# Side-chain choices in a minibinder for Helicobacter pylori jhp_0960

The target is the UPF0150 protein jhp_0960 from Helicobacter pylori.

Target sequence: MLINAVIEKDENGYFAFVPFLKGCVSQGKSYEEALRNIKEAIELYLGDLEADELAFLSKKNSVIAPIEIAFA

Starting binder sequence: SLSFEEALAKAEEVIAEMIDAIFAGGISEEEAEEKIEELYEALLELLRNEPVSEGETRAIAKEYLRELTKAGSKEEAERVGKEAMAHLVNN

Predicted starting complex, target first:
């Protein structure tokens, strides 16, 4: 099962979140740490769900669509 | 029932209490369970109009405590808590 995470960097470090899983977040001092931590967070998040909740999540359809715009 | 603003304030209050406990010497398993339940109840009210299950809401409460515990300082935990809540409310 593939789940998309977003990892944002600022002056304080790396913040990660999962749009598909509301409130599933993590952080790290490096990209690799944040990636490792969000993977762990996803696994624990899904592990806390009942079978019917997992079934409802698996029925959701989502895509990542890159959109090119002319910035003004 | 609580208003959105009251639920948000309550959730932020519980997060502040978690941070205080973690950095005052650590949080016991029993205290962690109590704070997770308090945060869960506040989040149920905050997210009542969102397509989020009770199981997902409990998972969120558990994840927030875990992320606060991983922070290397109280200041970092406060920042992580604010970022997490901002993403929850705006997402």
């Amino acid at each position: 099962m593939l789940i998309n995470a977003v990892i944002e960097k600022d002056e304080n470090g790396y913040f990660a979140f999962v749009p598909f899983l509301k409130g599933c977040v993590s952080q790290g001092k490096s990209y690799e740490e944040a990636l490792r931590n969000i993977k762990e967070a996803i696994e624990l998040y899904l592990g806390d769900l009942e079978a019917d909740e997992l079934a409802f999540l698996s029925k959701k359809n989502s895509v990542i669509a890159p959109i090119e715009i002319a910035f003004a | 029932s609580l208003s959105f603003e009251e639920a948000l304030a309550k959730a932020e209050e519980v997060i502040a209490e978690m941070i205080d406990a973690i950095f005052a010497g650590g949080i016991s398993e029993e205290e962690a369970e109590e704070k997770i339940e308090e945060l869960y109840e506040a989040l149920l009210e905050l997210l009542r109009n969102e397509p989020v299950s009770e199981g997902e809401t409990r998972a969120i409460a558990k994840e927030y405590l875990r992320e606060l515990t991983k922070a290397g300082s109280k200041e970092e935990a406060e920042r992580v808590g604010k970022e997490a809540m901002a993403h929850l409310v705006n997402n």

All structures and binding effects here are computed, and none has been tested by experiment.

## Glu63 to Trp

Binder Glu63, in helix 3, rests against the target's helical Ala41. What happens if it becomes Trp?

Result: The variant ranks lower than the start and has no reliable bound pose. The indole is probably too bulky for this spot.

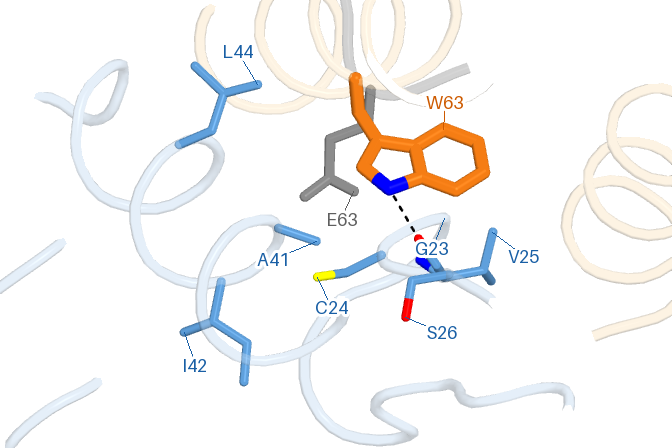
Glu63 to Trp near target Val25, Ala41 and Leu44, with the old side chain gray, the new one orange and target residues blue. In every panel, a dashed line is a polar contact in that particular model; only those that persist from model to model count as bonds in the text.

## Ala71 to His

Ala71, in a binder loop, makes no lasting contact with the target. Does His here make a difference?

Result: The edit is predicted to be neutral and is not kept. Although contacts shift elsewhere, His71 also finds no steady partner, which may explain the tie.

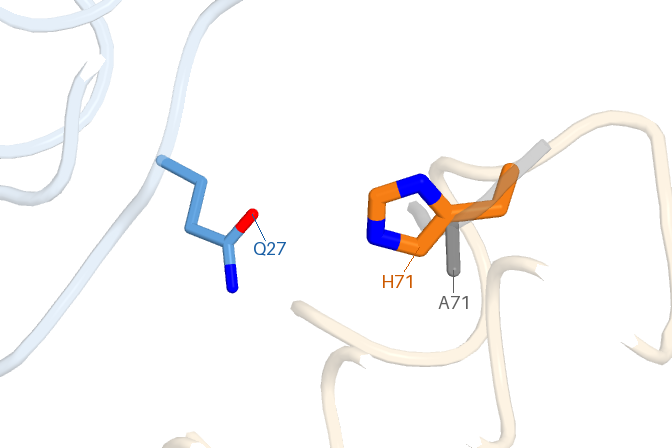
Ala71 to His, shown with target Gln27.

## Gly55 to His

Gly55, in binder helix 3, hydrogen-bonds through its backbone to target Glu53. What does a His side chain bring?

Result: The variant ranks level with the start, which stays the running best. His55 touches target Leu49 and hydrogen-bonds to target Glu50, but the backbone bond disappears, suggesting an even trade.

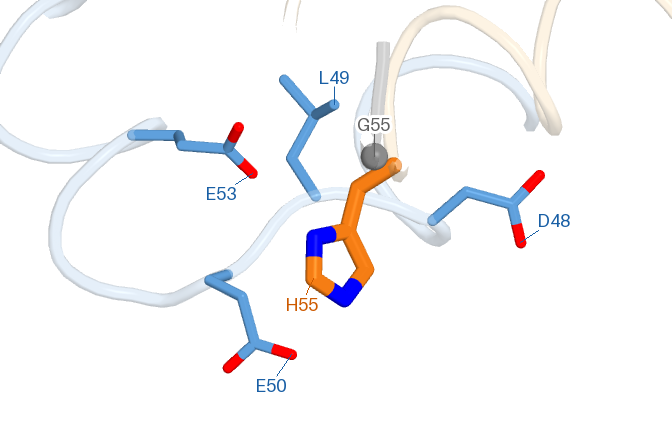
Gly55 to His beside target Leu49, Glu50 and Glu53.

## Lys70 to Leu

Lys70, in binder helix 3, forms a salt bridge with target Glu40. How does Leu compare?

Result: The predicted effect is negative, and the binder's placement becomes uncertain. Leu cannot pair with a carboxylate, so the missing charge is a likely cause.

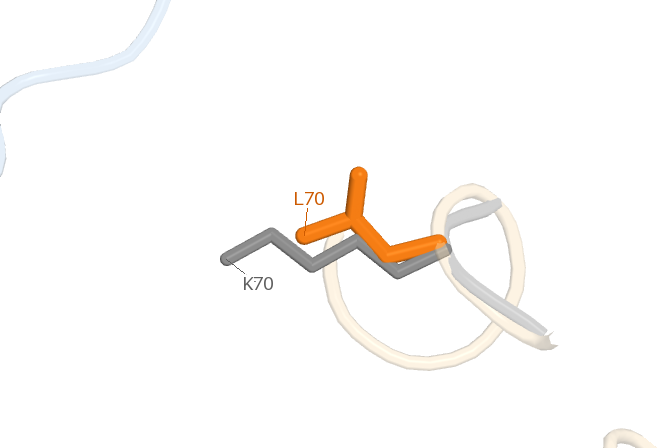
Lys70 to Leu, with the earlier binder superimposed on the variant's pose.

## Lys62 to His

On the same helix, binder Lys62 lies against target Asp48 and pairs with its charge. What follows from changing it to His?

Result: The edit is computed to be unfavorable, with no well-defined complex. Shorter and mostly uncharged at neutral pH, His probably cannot maintain the salt bridge.

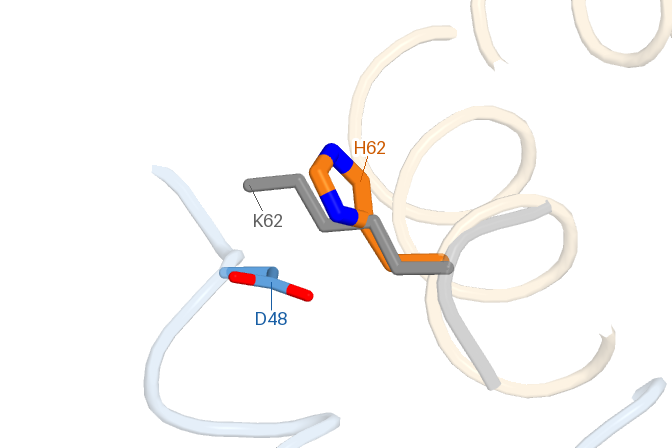
Lys62 to His, shown with target Asp48.

## His87 to Phe

His87, in binder helix 4, sits against Phe15 and Phe17 on a target strand. How does Phe fare among these rings?

Result: The ranking is essentially unchanged, so His stays. Phe87 keeps both aromatic neighbors and reaches target Val25, while binder Tyr64 leaves that residue. The gains and losses may cancel.

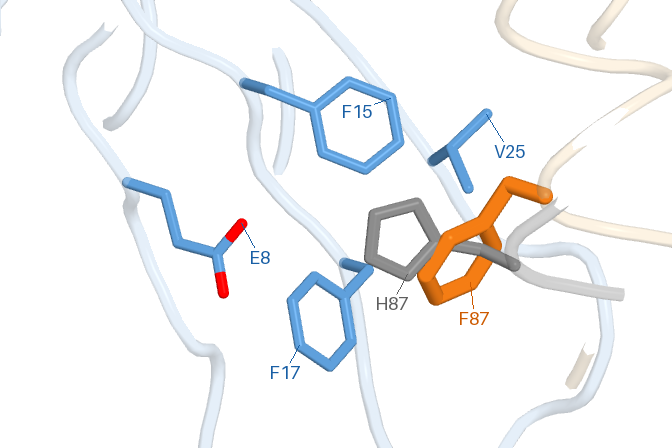
His87 to Phe near target Phe15, Phe17 and Val25.

## Glu83 to Lys

Glu83, in binder helix 4, touches target Phe15 and lies near Asp10 in a target loop. What does reversing its charge with Lys do?

Result: The edit is predicted to be beneficial, and this variant becomes the running best. Lys83 still touches Phe15 and forms a salt bridge with Asp10, apparently turning repulsion into attraction without sacrificing that packing.

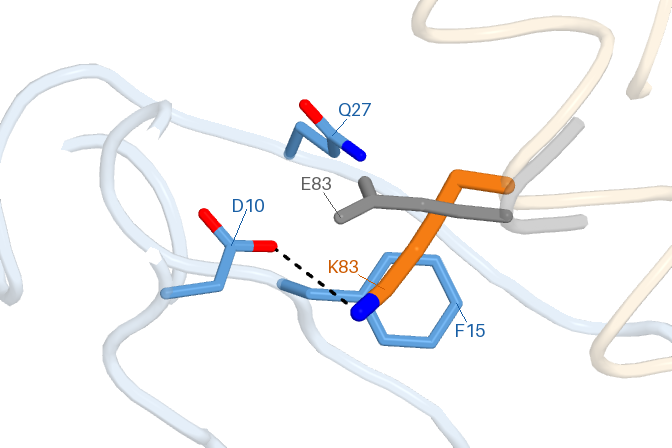
Glu83 to Lys with target Asp10, Phe15 and Gln27.

## Glu67 to Tyr

Glu67, in binder helix 3, hydrogen-bonds to Ser26 and the Gln27 backbone on a target strand. What if Tyr takes its place?

Result: The variant scores slightly below the running best. Tyr67 leans on target Val25 and bonds to Gln27 through its own backbone, which may not quite repay the lost contact with Ser26.

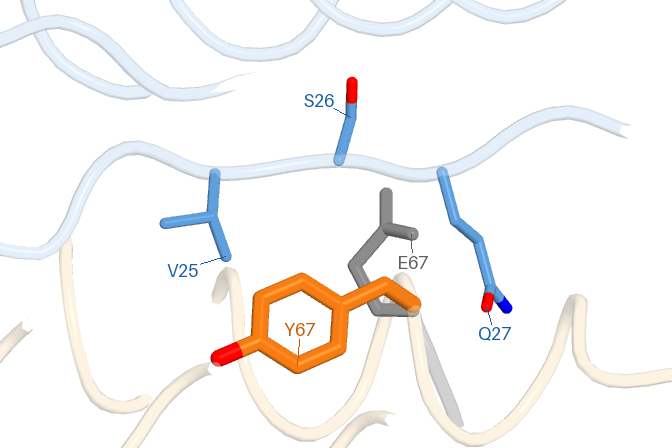
Glu67 to Tyr beside target Val25, Ser26 and Gln27.

## Ser53 to Tyr

Ser53, in a binder loop, touches and hydrogen-bonds to target Glu53. Tyr also carries a hydroxyl, so how does it compare?

Result: It ranks far lower, and no convincing pose emerges. The ring holds the hydroxyl much farther from the backbone, probably disrupting a close approach that Ser allows.

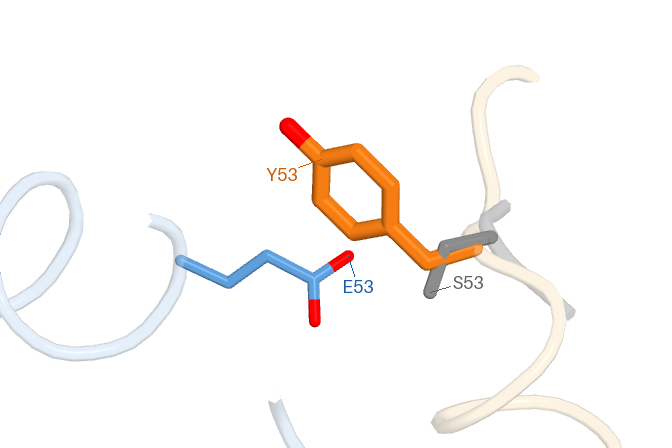
Binder Ser53 to Tyr, shown with target Glu53.

## Glu63 to Tyr

Binder Glu63 still rests against target Ala41. How does the site respond to Tyr?

Result: The edit is predicted to be strongly deleterious, leaving the binding mode unresolved. As with Trp, crowding by a rigid ring is the likely reason.

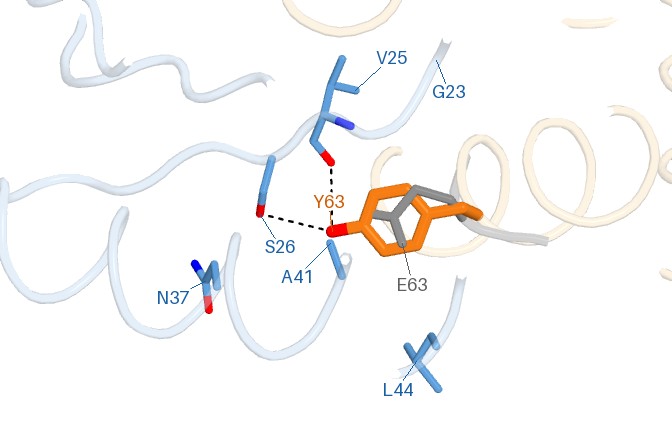
Glu63 to Tyr among target Val25, Ser26, Ala41 and Leu44.

## Arg66 to Leu

Arg66, in binder helix 3, lies against Leu44 on the target helix. What is the effect of Leu here?

Result: The variant ranks higher and becomes the running best, carrying Lys83 with it. Leu66 contacts target Glu40 and Leu44, and binder Lys70 gains a hydrogen bond to target Asn37. A compact nonpolar group may fit this surface better than flexible Arg.

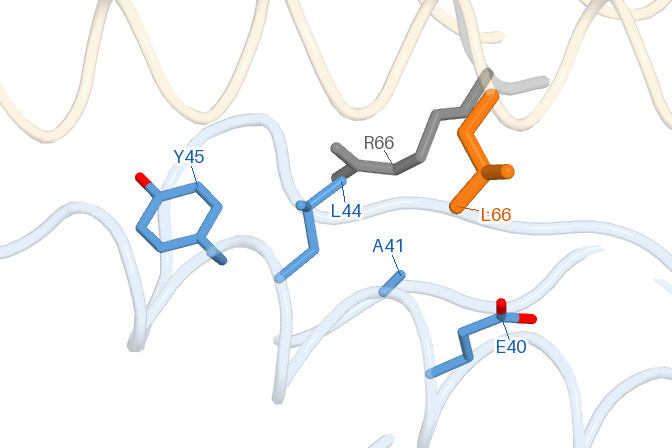
Arg66 to Leu facing target Glu40, Ala41, Leu44 and Tyr45.

## Glu67 to Ala

Binder Glu67 retains its hydrogen bonds to target Ser26 and Gln27. What happens when it is trimmed to Ala?

Result: The variant scores far below the running best. Ala67 has no stable target contact, and binder Leu66 slips off target Leu44. In this setting, the binder seems to depend on position 67 reaching the strand.

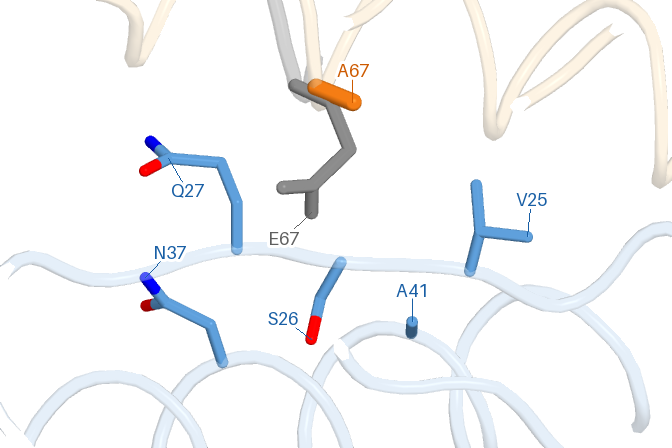
Glu67 to Ala near target Val25, Ser26 and Gln27.

## Glu67 to Ile

Suppose binder Glu67, with those same bonds to target Ser26 and Gln27, becomes Ile instead. Where does that rank?

Result: It comes out about even, and Glu is retained. Ile67 lies along target Val25, Ser26 and Gln27, suggesting that packing can stand in for the hydrogen bonds.

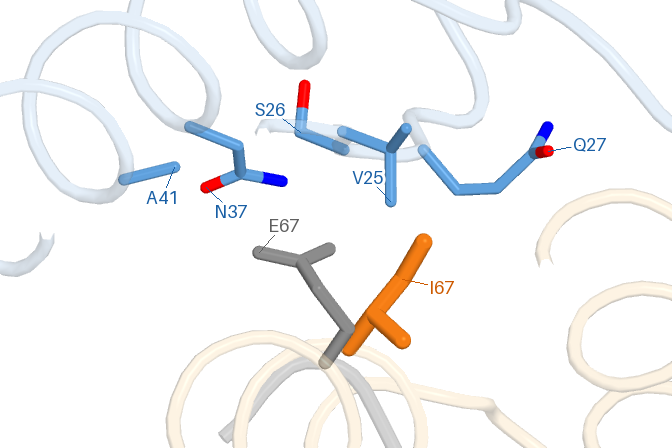
Glu67 to Ile alongside target Val25, Ser26 and Gln27.

## Glu63 to Val

Binder Glu63 now touches target Ala41 and Leu44. What should we expect from Val?

Result: The edit is computed to be highly favorable and joins Leu66 and Lys83 in the running best. Val63 nestles against target Ala41 and Tyr45. It probably suits a tight, largely nonpolar space while avoiding the cost of burying a charge.

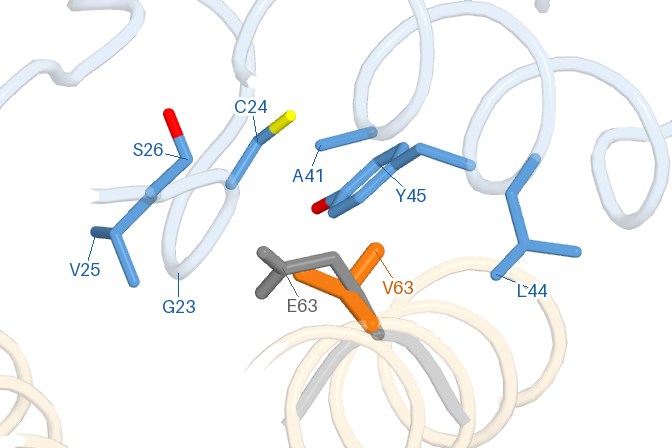
Glu63 to Val among target Val25, Ala41, Leu44 and Tyr45.

## Val63 to Phe

Binder Val63 contacts target Ala41 and Tyr45. How does a larger hydrophobic residue, Phe, perform?

Result: The predicted effect is sharply negative, with no dependable docking arrangement. Together with Trp and Tyr, this points to a size limit that hydrophobicity cannot overcome.

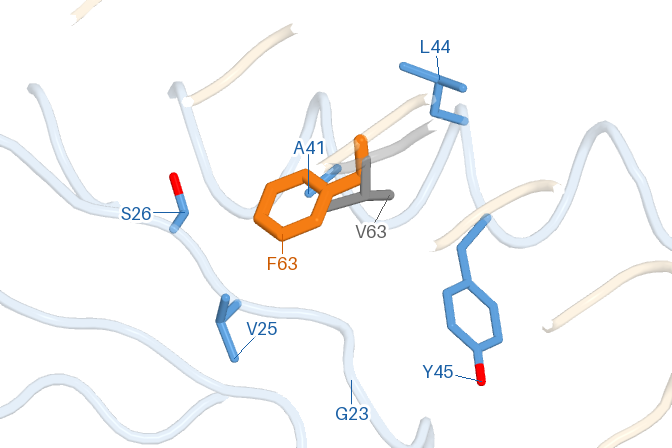
Val63 to Phe near target Val25, Ala41, Leu44 and Tyr45.

## Glu67 to Ala alongside Val63

Binder Glu67 now touches target Ser26 and bonds to the backbone of target Gln27. What does Ala do with Val63 present?

Result: This time the edit is predicted to be neutral, and Glu stays. The Ala67 backbone bonds to Gln27, while binder Val63, Tyr64 and Leu66 gain contacts with target Cys24, Val25 and Ala41, respectively. Only position 63 differs from the earlier Ala variant, so Val63 appears to make the side chain at 67 less necessary.

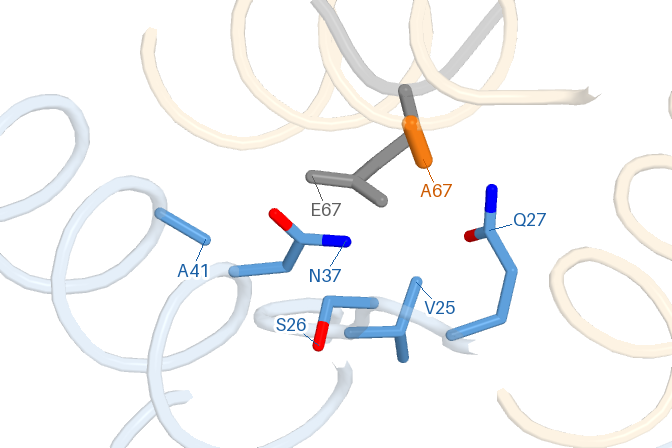
Glu67 to Ala in the Val63 binder, with target Val25, Ser26 and Gln27.

## Arg79 to Tyr

Arg79, in binder helix 4, only grazes target Asn12 and Gln27. What changes with Tyr?

Result: The variant ranks alongside the running best and is not adopted. Tyr79 hydrogen-bonds to target Asp10 and rests on Asn12. These contacts do not explain the lack of a gain.

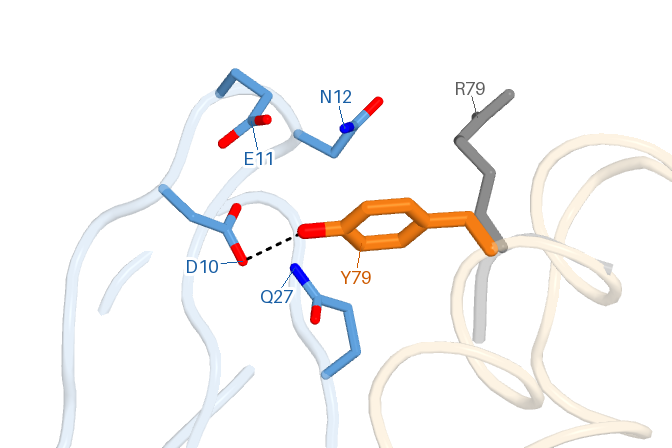
Arg79 to Tyr near target Asp10, Asn12 and Gln27.

## The design with Glu63 to Val, Arg66 to Leu and Glu83 to Lys

The best design overall carries these edits, ranks far higher than the start and has a confidently predicted interface.

Final binder sequence: SLSFEEALAKAEEVIAEMIDAIFAGGISEEEAEEKIEELYEALLELLRNEPVSEGETRAIAKVYLLELTKAGSKEEAERVGKKAMAHLVNN

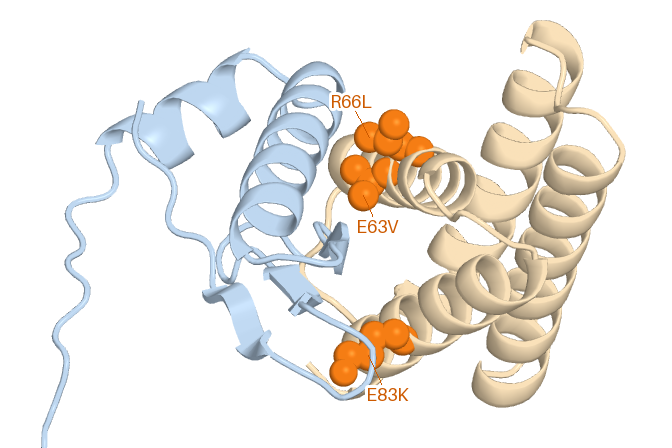
The whole final complex, with the target pale blue, the binder pale orange and side chains that differ from the start as orange spheres.

What does this target want from a binder? Along binder helix 3, the predictions favor compact nonpolar side chains: Val63 against target Ala41 and Tyr45, and Leu66 against target Glu40 and Leu44. Around them they favor positive charges, with binder Lys62, Lys70 and Lys83 pairing with target Asp48, Glu40 and Asp10, respectively.

Small, polar binder Ser53 is preferred over Tyr beside target Glu53. Binder position 87 accepts His or Phe against target Phe15 and Phe17. Position 67 accepts Glu or Ile along the target strand, but tolerates Ala only with Val63 present. Binder Ile60 and Leu88 also contact the target loop at Lys22, though no variant probes them.

The predictions argue against aromatic rings at binder position 63, Tyr at 53, an acid at 83, and giving up the salt bridges at 62 or 70.